Target: ACT domain-containing protein, from Rhizobiaceae.

Target sequence: MPHKLLIRLVDAEYAITRLNVGSQMPEWLPGPGFWTVSSSREEMTLVCRAARVPSSTQSSLGWRCFRIEQHFSVDVPGVLSSVLRPLSAAGIGVFANSTFSTDYIFVPGSDLDKAVQALKEHGHEITI

Starting binder, the first reference: EEIEIELPDPELLGGEDYTVQISNDDDDEDFDWSKAYVDIYRDGDKLKIRLKNIENVEVTIRKK

Computed backbone of the complex, before any changes:
Amino acid sequence: MPHKLLIRLVDAEYAITRLNVGSQMPEWLPGPGFWTVSSSREEMTLVCRAARVPSSTQSSLGWRCFRIEQHFSVDVPGVLSSVLRPLSAAGIGVFANSTFSTDYIFVPGSDLDKAVQALKEHGHEITI
Amino acid sequence: EEIEIELPDPELLGGEDYTVQISNDDDDEDFDWSKAYVDIYRDGDKLKIRLKNIENVEVTIRKK
């Protein structure tokens, strides 16, 4: 049974910043809205609103964020994939962060209109 | 206020890599974010998380 999700387009541009493990953690990462840092043995990846990232920092800019507005148990299958499949079918590159509370899906701003259309055609409701 | 959390020793997990994620989603613009700090760092062979002046973060640990 396909999921029909309520998805919010977050009104902010996001940046994705990659750092080497062991780097000093930037003080600009925490702030309003969604932000995250993920670390493995080989790298750290930071995601936050683009406005907080200093201009001297090498970051991937121009990302827009879709937030799933329903709360599902982490063991409910198919929730994230129901968002990723239509985006992939439309040829849109994505970056995703799953948290215990929900999923955040990032697409390039240049693909935003196409992403919104693909998600709506798949049966999702997009709010702004 | 400062909280430090020690994570499982990677060697006890068989030396496999794992991902630690800290996240927050709070649009309270009246909160004083200037004092907020988060860090993931190594202290010897231990992986630790430091949180200062921040509330309601989620911490997730996943094996790769």

Every structure and every effect on binding described here is computed; none has been measured.

## Variant 1: D27E

The binder with D27E is predicted to match the reference, which stays in place. Residue 27 lies in a binder loop. In the reference, the Asp27 side chain hydrogen-bonds to the backbone of the target's Gly33 and forms a salt bridge with the target's Arg49. Glu27 keeps the salt bridge but loses the hydrogen bond, and the binder's Val38 no longer packs against the target's Pro30. The likely reason for the small effect is that glutamate carries the same negative charge as aspartate, so the pairing with arginine survives.

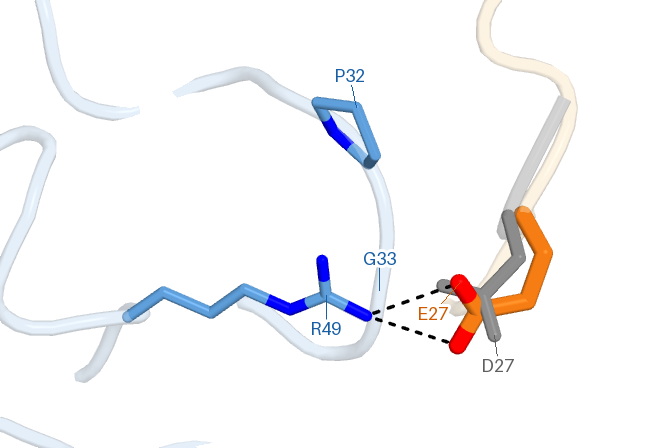
Close-up of D27E, with the old side chain in gray, the new one in orange and the target's Pro32, Gly33 and Arg49 in blue. The close-ups each come from a single predicted structure, whose polar contacts are dashed; a bond that most other predictions lack is treated as absent in the text.

## Variant 2: S23E/D27I/I40F/E58K

If S23E, D27I, I40F and E58K are introduced together, binding to the target is predicted to weaken greatly, and the reference is kept. In the reference, Ser23 packs against the target's Thr36, Asp27 pairs with Arg49, and Ile40 packs on Val37 and Ser39. The Glu58 side chain hydrogen-bonds to Ser101 and to the backbone of Phe100 and Ser101. The variant gives no reliable model of the complex, so its new contacts cannot be read. Losing the negative charge at 27 and reversing it at 58 plausibly hurts, but the four changes cannot be separated.

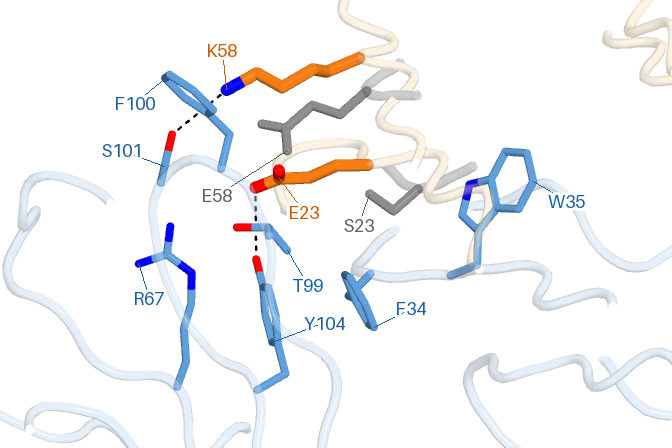
Close-up of S23E and E58K, with the target's Phe34, Trp35, Arg67, Thr99, Phe100, Ser101 and Tyr104.

## Variant 3: P8D/N24V/D26V/D27E

Predicted binding affinity following P8D, N24V, D26V and D27E turns out higher, a plain gain, and this variant becomes the reference. Position 8 has no steady target contact before or after. Val24, in a strand, keeps both the backbone pairing and the packing that Asn24 has with the target's Trp35. Val26, in the following loop, keeps the backbone hydrogen bond with Gly33. Glu27 now forms its salt bridge with the target's Arg8 instead of Arg49.

Elsewhere, Trp33 gains packing on Trp35, Val38 gains packing on Met25, and Ser23 exchanges packing on Thr36 for a hydrogen bond to it. D27E alone has little predicted effect, so the gain probably needs at least one of the other changes. A greasy valine beside Trp35 is a reasonable candidate, though no variant isolates it.

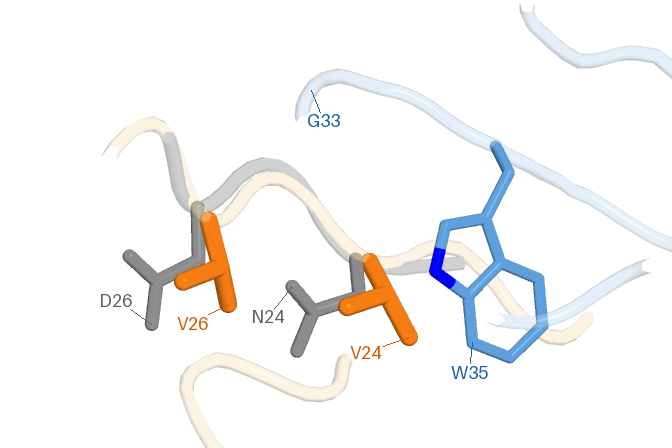
Close-up of N24V and D26V, with the target's Gly33 and Trp35.

## Variant 4: P10S/Y18W/I22F/V24L

The binder with P10S, Y18W, I22F and V24L is predicted to underperform the reference by a wide margin, and it is not carried forward. Pro10 has no steady target contact in the reference, and Tyr18 only grazes Ser39, Ser40 and Arg41. Ile22 and Val24 matter more: their backbones pair with the target's Val37 and Trp35, and their side chains pack on those same residues. No trustworthy model of the variant complex emerges. Larger side chains at 22 and 24 may crowd this closely paired strand, but the blame cannot be divided among the four.

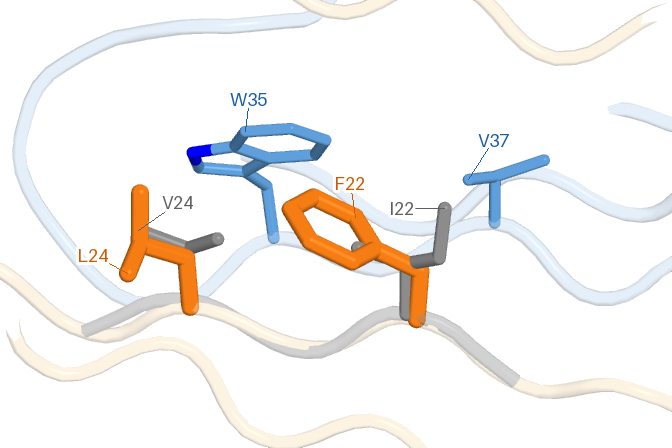
Close-up of I22F and V24L, with the target's Trp35 and Val37.

## Variant 5: P10K/V26P/D30K/K64H

If P10K, V26P, D30K and K64H are introduced, binding to the target is predicted to weaken, and the reference stands. Positions 10 and 30 lack steady target contacts throughout, and residue 64 makes only marginal ones. The clearest local difference is at 26, where Val26 has a backbone hydrogen bond with the target's Gly33 and Pro26 merely packs on it. Proline has no backbone NH, which may explain the lost bond.

Gly15 and Gln21 gain hydrogen bonds to Arg41 and Asn97. Against that, Asp25 loses its bond to the backbone of Phe34, Val38 its packing on Pro30, and Ile54 its packing on Trp35. The separate contributions remain unknown.

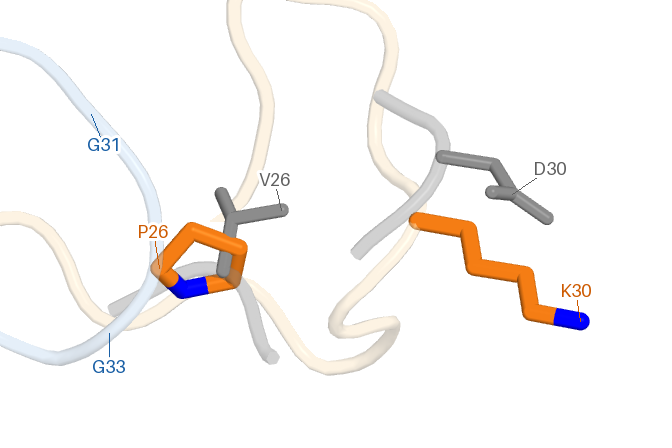
Close-up of V26P and D30K, with the target's Gly31 and Gly33.

## Variant 6: V38P

Predicted binding affinity following V38P turns out far lower, and the reference is unchanged. Val38 sits in a binder strand and packs on the target's Met25, Pro30 and Trp35; Pro38 retains only Trp35. The loss spreads: Gln21 gives up its bond to the backbone of Ser98, though it gains packing on Ser38, while Ile40 leaves Ser39 and Ile54 leaves Trp35. Because proline fits poorly within a strand, the change probably disturbs the binder's own structure as well as the local contact. Here the effect belongs to a single change.

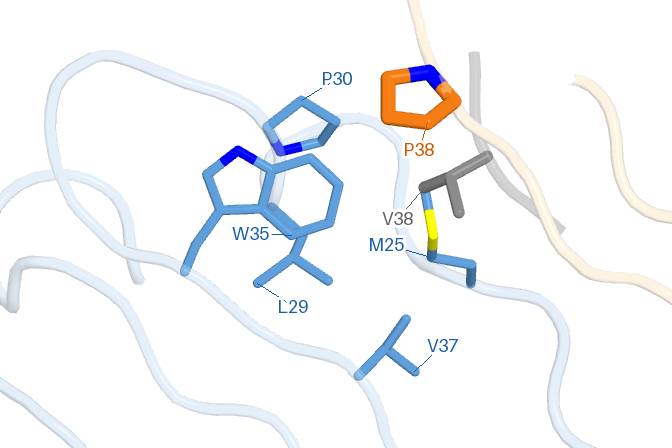
Close-up of V38P, with the target's Met25, Leu29, Pro30, Trp35 and Val37.

## Variant 7: T60I

The binder with T60I is predicted to match the reference, which is retained. Thr60 is in a strand but has no steady contact with the target. Ile60 packs on the target's Thr99, while Gln21 loses its hydrogen bond to Ser38. The added greasy contact and the lost polar one may roughly offset each other.

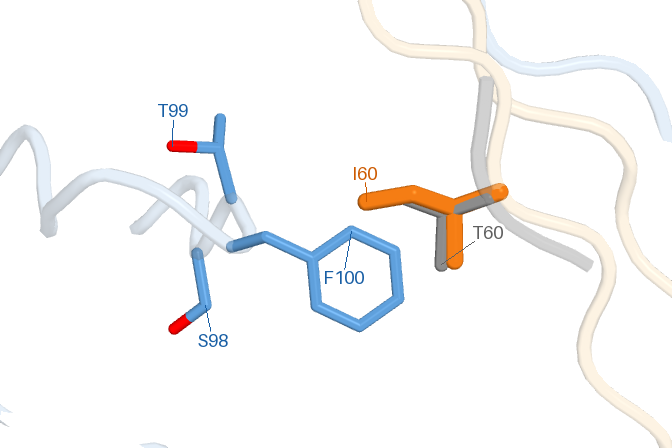
Close-up of T60I, with the target's Ser98, Thr99 and Phe100.

## Variant 8: D17Q/V26A/E58L/R62Y

If D17Q, V26A, E58L and R62Y are introduced, binding to the target is predicted to weaken, so the reference stays. Gln17 still packs on the target's Arg41 but loses the side-chain hydrogen bond to its backbone. Ala26 keeps the backbone bond with Gly33 and adds packing on Pro32. Leu58 packs on Thr99 and Phe100 but has none of Glu58's hydrogen bonds to Phe100 and Ser101, and Tyr62 loses Arg62's bond to the backbone of Ser98.

Asp25 also loses its contacts with Phe34. A likely factor is that leucine's side chain cannot hydrogen-bond, although the changes are not tested apart.

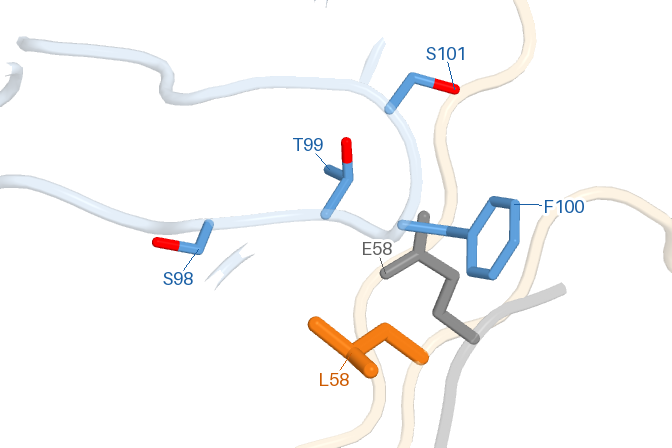
Close-up of E58L, with the target's Ser98, Thr99, Phe100 and Ser101.

## Variant 9: V20I

Predicted binding affinity following V20I turns out essentially unchanged, and the reference remains. Val20 pairs through its backbone with the target's Ser39, and Ile20 does the same. Asp17 gains a salt bridge with Arg41, with no clear predicted benefit. The two side chains are both greasy and similar in shape, which fits the small effect.

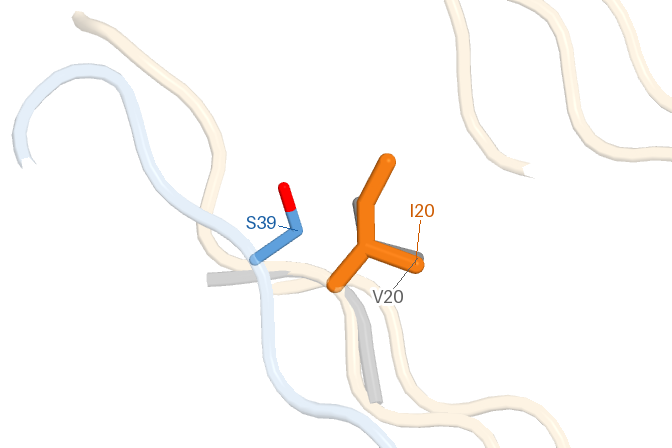
Close-up of V20I, with the target's Ser39.

## Variant 10: D17E/Q21K/I22Q/I40E

The binder with D17E, Q21K, I22Q and I40E is predicted to underperform the reference by a large margin, and it is set aside. In the reference, Asp17 contacts Arg41, and the Gln21 side chain hydrogen-bonds to Ser38 and the backbone of Ser98. Ile22 packs on Val37, and Ile40 packs on Met25, Val37 and Ser39. The variant complex cannot be modelled dependably. Putting polar or charged groups at 22 and 40, where greasy side chains meet Val37, is a plausible cause, but the changes come as a set.

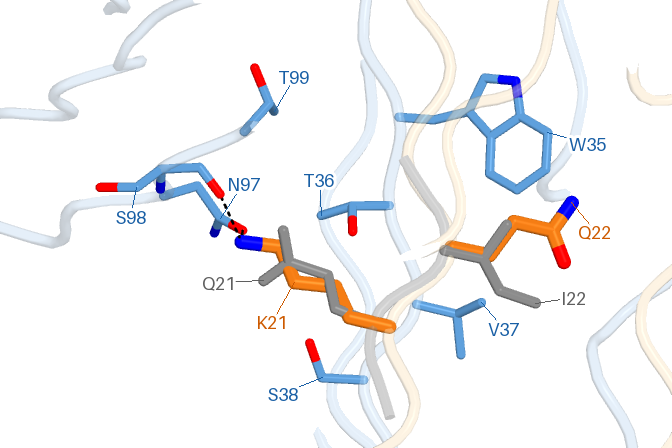
Close-up of Q21K and I22Q, with the target's Trp35, Thr36, Val37, Ser38, Asn97, Ser98 and Thr99.

## Variant 11: D17Q/S23V/V38W/I54V

If D17Q, S23V, V38W and I54V are introduced, binding to the target is predicted to weaken, and the reference holds. Trp38 touches more of the target than Val38 does, reaching Met25, Pro26, Leu29, Trp35, Val37 and Met44, but it leaves Pro30. Val54 still packs on Trp35. Meanwhile Gln17 loses its steady contact with Arg41, Val23 exchanges the hydrogen bond to Thr36 for packing on Phe34 and Thr99, and Gln21 loses its bond to the backbone of Ser98. The lost polar contacts may outweigh the extra packing; the contacts do not settle which change is responsible.

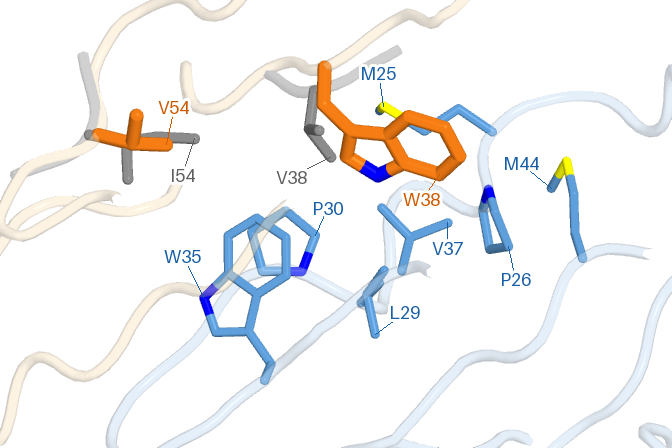
Close-up of V38W and I54V, with the target's Met25, Pro26, Leu29, Pro30, Trp35, Val37 and Met44.

## Variant 12: D9E

Predicted binding affinity following D9E turns out higher, a plain gain, and this variant becomes the new reference. Asp9 lies in a loop without a steady target contact, and Glu9 only grazes the target's Arg41. The larger differences are nearby: Glu16 gains a backbone hydrogen bond to Arg41, Asp17 a salt bridge with it, and Tyr18 packing on it. Val38 loses Met25. Glutamate's longer acidic side chain may favor this cluster around a positive arginine, though its own contact is too slight to explain the gain fully.

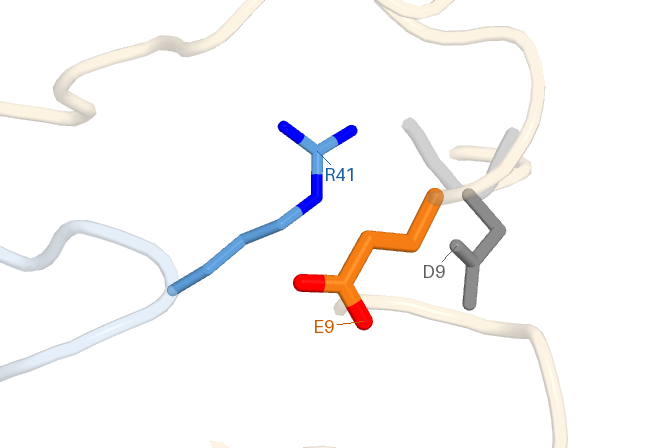
Close-up of D9E, with the target's Arg41.

## Variant 13: E9R/E27H/D39S/R42E

The binder with E9R, E27H, D39S and R42E is predicted to underperform the reference badly, so the reference is kept. Arg9 gains a hydrogen bond to Ser39, but His27 loses Glu27's salt bridges with the target's Arg8 and Arg49. Glu42 loses Arg42's packing on Val21 and its hydrogen bonds to Ser39 and the backbone of Ser40. Residue 39 touches Met25 only marginally either way.

Around Arg41, Asp17 exchanges its salt bridge for packing and a hydrogen bond to the backbone, while Glu16 and Tyr18 lose their contacts. Removing negative charge near the target's arginines probably contributes, but the changes are not separated.

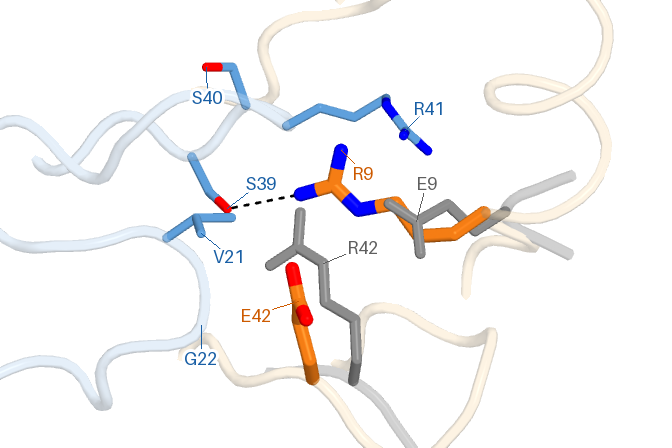
Close-up of R42E and E9R, with the target's Val21, Gly22, Ser39, Ser40 and Arg41.

## Variant 14: V38P

If V38P is introduced into the current reference, binding to the target is predicted to weaken greatly, and the reference stays. Val38 now packs on the target's Pro30 and Trp35, and Pro38 again holds only Trp35. Trp33 loses Pro32, Ile40 loses Ser39, and Arg42 loses Val21. Proline's poor fit within a strand remains the likeliest explanation, and it applies in both binder backgrounds.

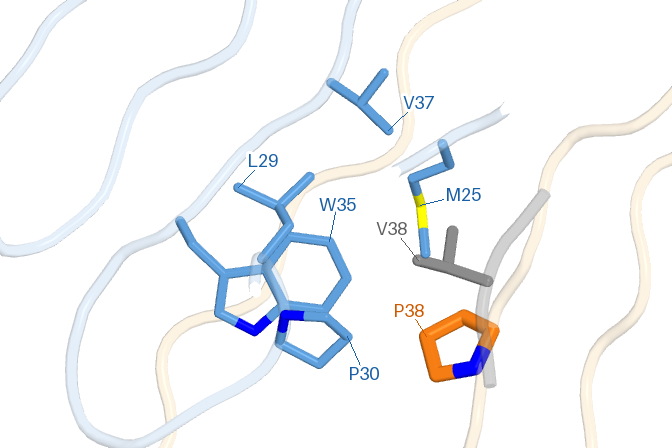
Close-up of V38P in the current reference, with the target's Met25, Leu29, Pro30, Trp35 and Val37.

## Variant 15: T60I

Predicted binding affinity following T60I in the current reference turns out about the same, so nothing is carried forward. As before, Ile60 gains packing on the target's Thr99, and Gln21 loses its hydrogen bond to Ser38. One greasy contact at the edge seems to offer no clear advantage over the polar one it accompanies.

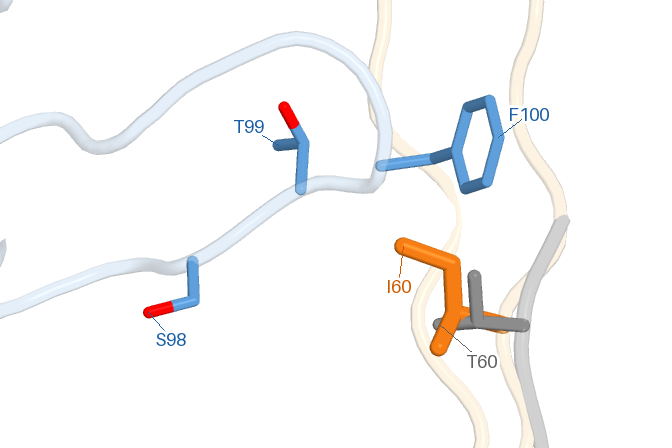
Close-up of T60I in the current reference, with the target's Ser98, Thr99 and Phe100.

## Variant 16: G15W/D17W/D25V/W33Y

The binder with G15W, D17W, D25V and W33Y is predicted to underperform the reference by a wide margin, and the reference is retained. Trp15 packs on Val21, but Trp17 loses the salt bridge with Arg41. Val25 loses the most: Asp25's salt bridge with the target's Arg67, its hydrogen bonds to Tyr104 and the backbone of Phe34, and its packing on both aromatic residues. Tyr33 still packs on Pro30, Gly31 and Pro32 but no longer on Trp35. Valine cannot replace aspartate's charge, a probable part of the loss, though the other three changes may also contribute.

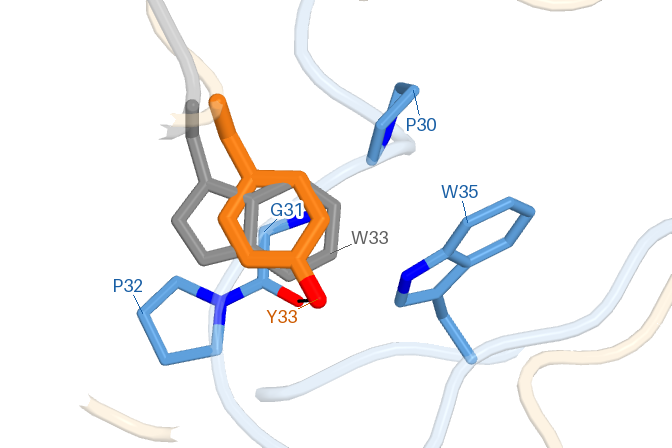
Close-up of W33Y, with the target's Pro30, Gly31, Pro32 and Trp35.

## Final design and lessons

The best design is the reference from D9E, which also carries P8D, N24V, D26V and D27E. It is predicted to bind far better than the starting binder.

Final binder sequence: EEIEIELDEPELLGGEDYTVQISVDVEDEDFDWSKAYVDIYRDGDKLKIRLKNIENVEVTIRKK

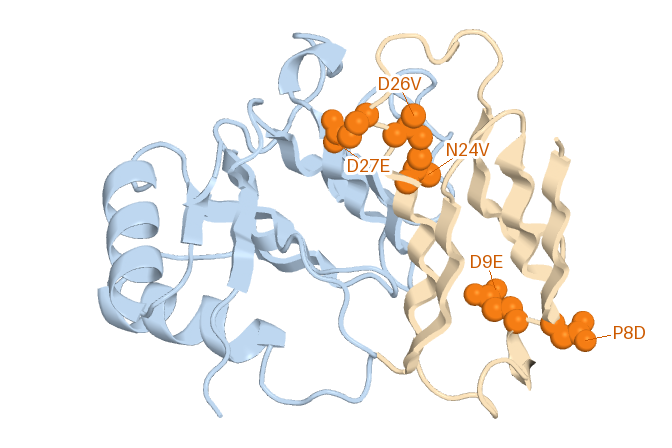
The whole final complex, with the target in pale blue, the binder in pale orange and the side chains that differ from the start shown as orange spheres.

The predictions favor a binder strand, residues 20 to 25, paired along the target's Phe34 to Ser39. Within it, positions 22 and 24 suit compact greasy side chains facing Val37 and Trp35, and Gln21 supplies polar contacts. Val20 can become isoleucine at little predicted cost. Val38, Ile40, Ile54 and Trp33 add greasy packing around Pro30, Trp35 and Val37.

The target's arginines favor acidic partners: residue 17 for Arg41, Asp25 for Arg67, and residue 27 for Arg8 and Arg49. At 27, aspartate and glutamate perform alike when exchanged alone. Glu9 appears to help the Arg41 region indirectly. Glu58 and Arg42 contribute hydrogen bonds at the edges.

The firmest warning is against proline at 38, which is predicted to be very harmful in both backgrounds tested. Losing the acids at 17, 25, 27 or 58, or placing polar groups at 22 and 40, is also best avoided, but that advice rests on combined changes. Extra contact alone is a poor guide: isoleucine at 60 adds packing without a clear predicted gain.